A binder for this site on a ferritin-like domain-containing protein from an Actinomycetes bacterium had to satisfy a mixed surface: helices bearing acidic and basic side chains close together, a low stretch of glycine and alanines, and a glutamine-rich edge beside a loop.

Target sequence: MDRRSFVKGTLVAVPGAVVLQSAPAWAQSPGYGSDIDILNYALVAEYFLSEFYRRGKVQMSGKGARYIQSIGDDEDGHIAAITQTIQNLGGSPVQAPGLDYGKALTSQSTFLEFALRFENLFARAYLGAAPAIQNKEILQAAAGIYGVEERHAAIVAQLLGREPEGGVYVGAVNEPTDKATVLKAIEPYLKGAKAATSGAAVTL

Starting nanobody, numbered sequentially rather than by an antibody scheme: QVQLVESGGGLVQPGRSLRLSCAASGYTISGPRLAWYRQAPGKQRELVASISGSGSTDYADSVKGRFTISRDNGKNTVYLQMNSLKPEDTAVYYCNVYFQDYWGQGTQVTVSS

In silico complex, binder last:
Amino acid sequence: MDRRSFVKGTLVAVPGAVVLQSAPAWAQSPGYGSDIDILNYALVAEYFLSEFYRRGKVQMSGKGARYIQSIGDDEDGHIAAITQTIQNLGGSPVQAPGLDYGKALTSQSTFLEFALRFENLFARAYLGAAPAIQNKEILQAAAGIYGVEERHAAIVAQLLGREPEGGVYVGAVNEPTDKATVLKAIEPYLKGAKAATSGAAVTL
Amino acid sequence: QVQLVESGGGLVQPGRSLRLSCAASGYTISGPRLAWYRQAPGKQRELVASISGSGSTDYADSVKGRFTISRDNGKNTVYLQMNSLKPEDTAVYYCNVYFQDYWGQGTQVTVSS
């Protein structure tokens, strides 16, 4: 039996319309897809960060509140730039998902601990997507955002009193995180069409 | 190709209300943070109000409780409801997508007795 022939002819023809209705493109497969698919994947990460900082800033005061506000403003800038790029490519930007961060927003310390965790997760998400990006200008922009997300992580770690090596960063080279792992890590916080799965399944 | 068209300004007496509209074309406004800015003659443009894709709002202290930002994603339009207008609110009002350099002509609001 030809495996390529079997998969091609049978499964794609019948369920395509139903599959498209049941999940958005950025959530459907472990592969990265097109540059538009990667940008929509990144856009979800940026919506996640932007709303996290916006809702969590009430936990902060003084200089820390200004830092968190400034970081949140950067995430809004990322959303706007990615949205424009998707449209320039003829794609459709995904809508912001419904988000519930649970206990991550209940104190300054939990807010900052989760902020650090999410910044590192999404910085590694950009690094994981980088080899799949086909357009070099998009790759350069993604590398720019990656660098800023790592600096956000450093500021958050400083607010937590973390040591540079082992606390802020580990080693000379960061490691990528693949799309499937990132999506599992954020699923507990998503509301709407993608049903919640066990929140303890995967974390970074 | 991205166009932002502000409307709804005018001359009004203190204490009255205006509703500004900003229609966007060539750019989908549903996800990005949207903002209203204003600029009085000889002054720097200042942020008045903003709204995130999820509906979270922020306001300048000078307009809190008087102004309300909202959006209609179906019409690709953002609004500013301005109540209890004061002479200090006199300015050209601009909408903008945060971090983007797309500006329309603005709409003039003049509050004068």

All structures and outcomes here were computed predictions, untested by experiment. Each mutant was made from the best design so far, the template, and compared with it.

The first mutant combined Y27H and P32M in CDR1. Y27 had hydrogen-bonded to the backbone of target A80 and lain against T83 and Q84, while P32 rested on target I79, A80 and T83. The pair was predicted to be severely harmful. No reliable binding mode emerged, and the blame could not be divided.

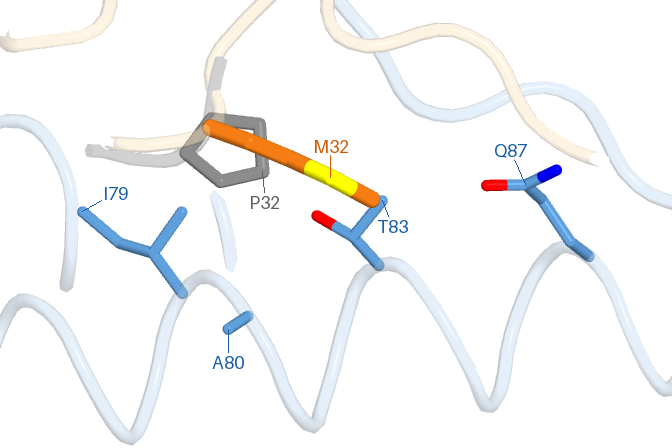
P32M, overlaid on the template's pose near target I79, A80 and T83, with the old side chain gray, the new one orange and target residues blue. These views use one predicted model apiece and draw its polar contacts as dashes; the discussion ignores those that don't recur across predictions.

Next came S30I in CDR1 and S54P in CDR2. S30 had only grazed target Q95, and S54 had hydrogen-bonded to target E51. These replacements were predicted to be beneficial, and the mutant became the template. I30 lay against target P93 and Q95, and P54 against target Y47, E51 and A96, although binder Y27 lost its hydrogen bond and close packing. The added nonpolar contact probably outweighed those losses.

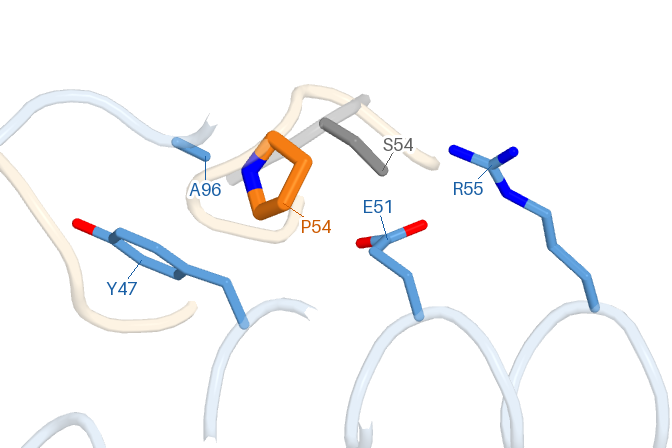
S54P beside target Y47, E51 and A96.

I30S was then paired with F99Y in CDR3. I30 had covered target P93 and Q95, and F99 had lain across target D73, D76 and G77. The combination was predicted to be harmful and was dropped. Y99 gained a hydrogen bond to target D74 but left D76, and binder Y27 recovered its contacts, while S30 scarcely reached target Q95. Lost packing on the target loop was a plausible cause, though binder T28 and P54 also shed contacts.

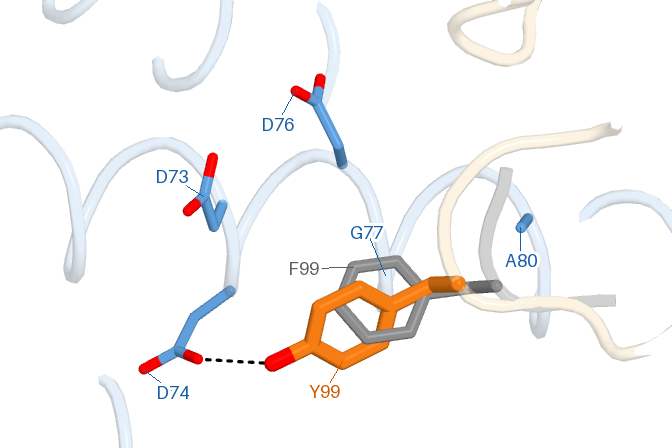
F99Y near target D73, D74, D76 and G77.

Y98I replaced a CDR3 tyrosine that only brushed target D73, D76 and A80. The prediction was deleterious, so the tyrosine stayed. I98 kept just a glancing contact with target A80, and such marginal contacts did little to explain the result.

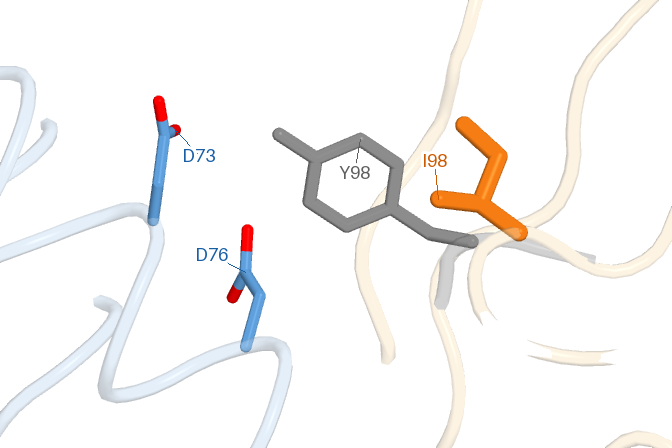
Y98I with target D73 and D76.

Y27K changed a residue that by now made only light contact with target T83, Q84 and Q87. It was predicted to be strongly deleterious, and the nanobody could not be placed with confidence. Perhaps the aromatic ring supported the shape of CDR1, a role that target contacts would not reveal.

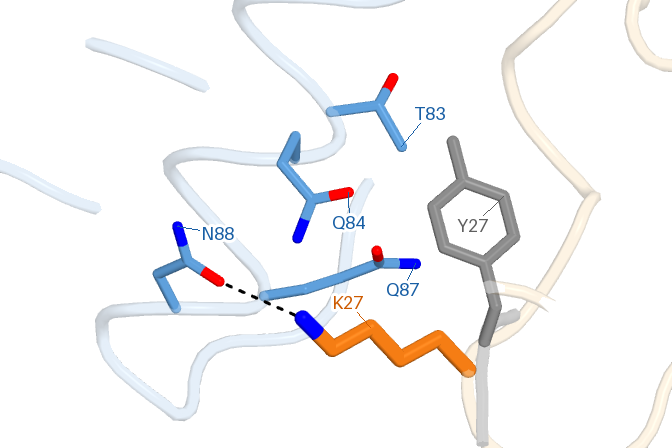
Y27K beside target T83, Q84 and Q87.

Another mutant joined G31Y to F99I. G31 had sat just within reach of target Y47, I79 and T83, and F99 on target D73, D76 and G77. Together they were predicted to be very harmful. With no dependable complex to inspect, crowding by the tyrosine and loss of the flat ring at binder position 99 both remained possible.

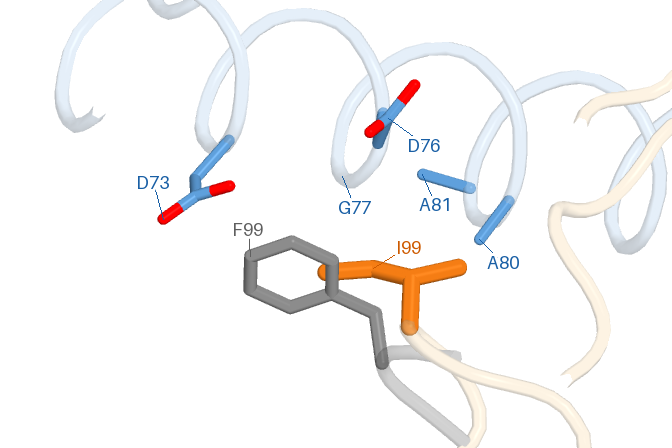
F99I, overlaid on the template's pose near target D73, D76 and G77.

P54A trimmed the proline that touched target Y47, E51 and A96. This replacement was predicted to be helpful and was carried forward. A54 contacted only target E51, so extra packing was not the reason. Alanine may have let CDR2 adopt a more relaxed backbone than proline allowed.

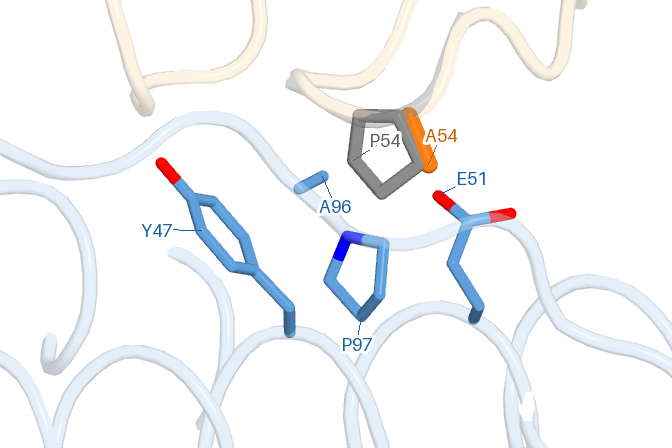
P54A among target Y47, E51 and A96.

P32F and A54S followed, where P32 had rested on target A80 and T83, and A54 on target E51. The predicted effect was highly deleterious, with no credible docking. Serine at position 54 had been compatible with the starting complex, so suspicion fell mainly on the bulky phenylalanine facing the target helix.

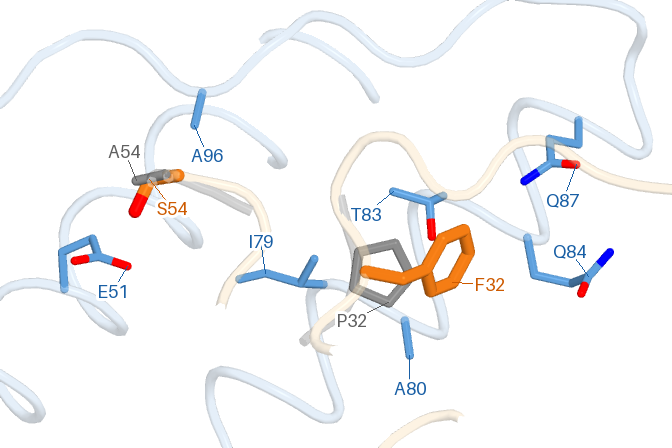
P32F and A54S, overlaid on the template's pose near target E51, A80 and T83.

I30T altered the side chain lying on target P93 and Q95. It was predicted to be harmful, and isoleucine was retained. T30 held target Q95 but lost P93, and new packing by binder Y27 and Y98 did not compensate. As with serine, a smaller, polar side chain seemed a poor partner for the proline ring.

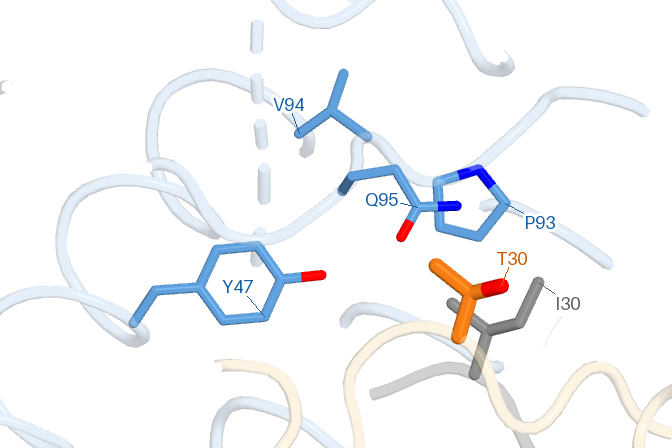
I30T next to target P93, V94 and Q95.

T28S removed a methyl group from a CDR1 residue that touched target Q87 and P93 and hydrogen-bonded to Q87 through its backbone. The change was predicted to be neutral, and the template stood. S28 lost target P93 but kept both interactions with Q87, suggesting that the methyl contributed little.

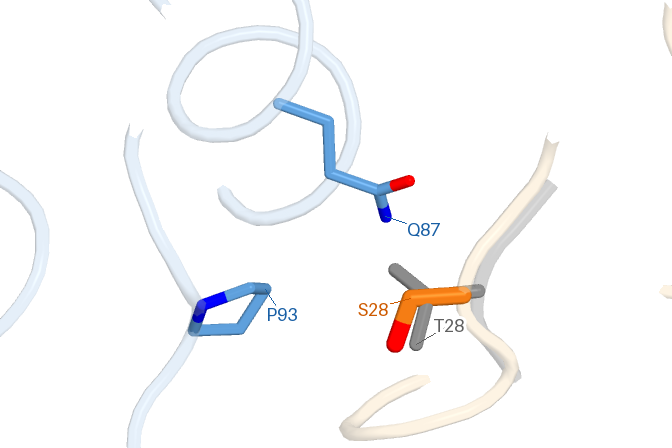
T28S with target Q87 and P93.

S52D in CDR2 was tried with F99V. S52 had hydrogen-bonded to target E51, and F99 had covered target D73, D76 and G77. This mutant was predicted to be severely deleterious and gave no trustworthy complex. A carboxylate beside target E51 would probably have been repelled, although the valine could also have contributed.

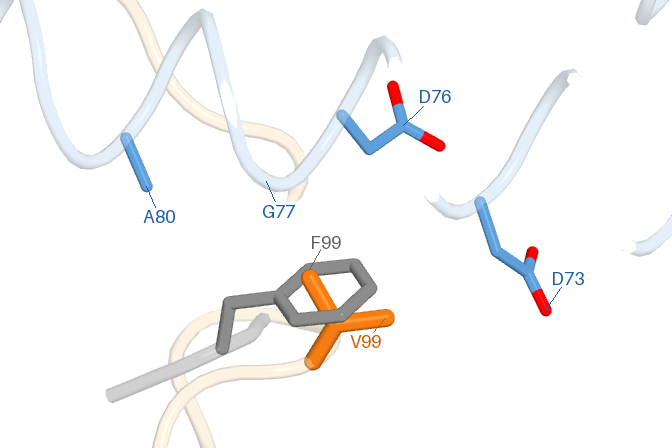
F99V near target D73, D76 and G77.

T28Y returned to the threonine that bonded to target Q87 and leaned on P93. The prediction was strongly harmful, and the binding mode became uncertain. Since serine had been tolerated, the tyrosine was probably too large for a position whose backbone lay so near the target.

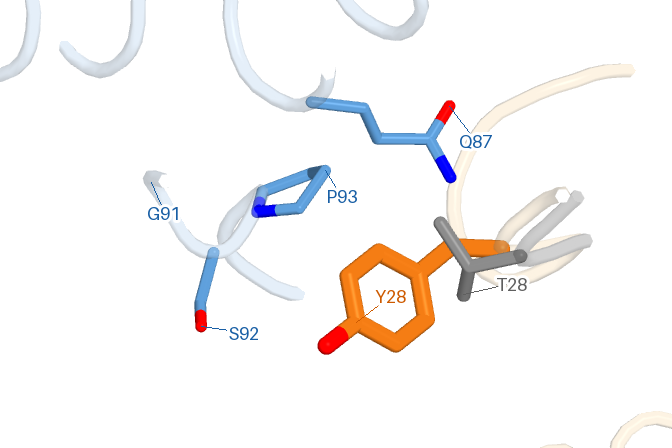
T28Y beside target Q87, G91, S92 and P93.

R33F in CDR1 came with F99T. R33 had formed a salt bridge with target D76 while lying against the like-charged target R54, and F99 had spanned target D73, D76 and G77. The two were predicted to be very deleterious. F33 still touched target R54 and D76 but could not form the salt bridge, T99 merely skimmed target G77 and A80, and binder N73 and Y102 lost their hydrogen bonds to target Q95 and Q84. Those losses apparently outweighed any relief of charge repulsion.

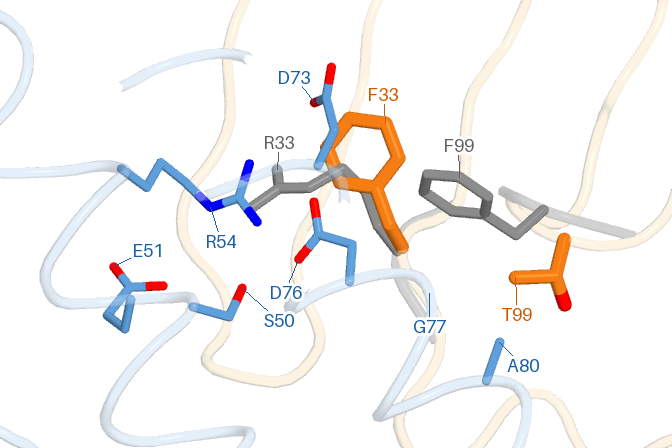
R33F and F99T with target R54, D73, D76 and G77.

Y98I and F99H changed neighbors in CDR3. Y98 had grazed target D76 and A80, while F99 lay on target D73, D76 and G77. Predicted to be beneficial, this pair entered the template. H99 kept the packing on target D76 and G77 and hydrogen-bonded to the backbone of D73. Binder Q100 settled against target A80, which I98 hardly touched. Because Y98I alone had been unfavorable in an earlier template, the histidine probably drove the gain, though the two may have cooperated.

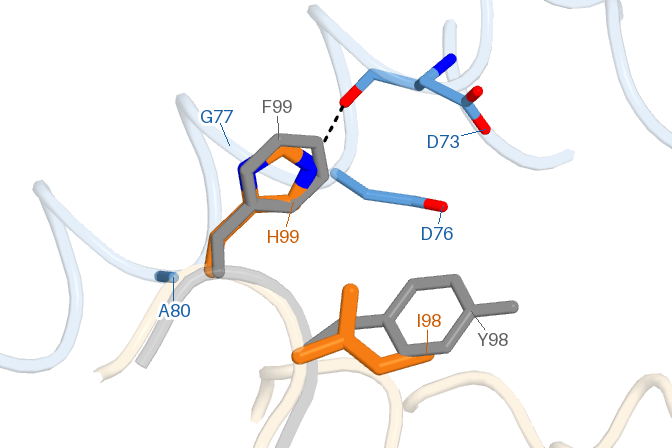
Y98I and F99H near target D73, D76, G77 and A80.

P32S replaced the proline seated on target A80 and T83. It was predicted to be highly harmful, leaving no convincing complex. Taken with the methionine and phenylalanine mutants, this suggested that proline supplied both a compact nonpolar contact and a useful restraint on CDR1.

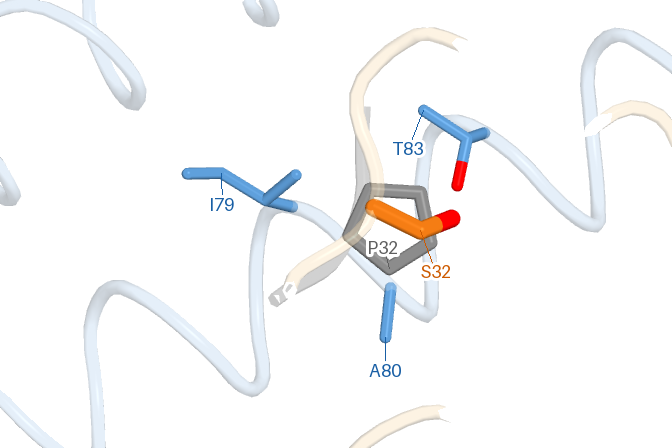
P32S, overlaid on the template's pose near target I79, A80 and T83.

The best design carried S30I, S54A, Y98I and F99H. It was predicted to be far better than the starting nanobody, with a confidently modelled interface.

Final sequence: QVQLVESGGGLVQPGRSLRLSCAASGYTIIGPRLAWYRQAPGKQRELVASISGAGSTDYADSVKGRFTISRDNGKNTVYLQMNSLKPEDTAVYYCNVIHQDYWGQGTQVTVSS

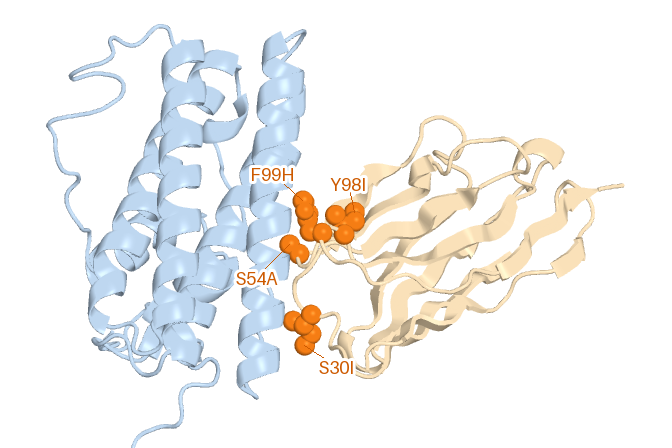
The whole final complex, with the target pale blue, the binder pale orange and side chains that differ from the start as orange spheres.

In the binder's CDR1, the predictions favored tyrosine at 27, a small residue at 28 with its backbone bonded to target Q87, isoleucine at 30 against target P93, proline at 32 on the helix, and arginine at 33 paired with target D76. In CDR2 they favored alanine over proline at 54, with S52 and S56 bonding to target E51 and D58 pairing with target R54. In CDR3 they favored a flat ring at 99 over target G77, best as histidine alongside I98, while Q100 and Y102 bonded to target A80 and Q84. Binder positions 56, 58, 100 and 102 were never varied. The predictions disfavored lysine at 27, bulk at 28, small polar residues at 30 and loss of the proline at 32. On the weaker evidence of paired replacements, they also argued against bulk at 31, losing the charge at 33, an acid at 52 and β-branched side chains at 99.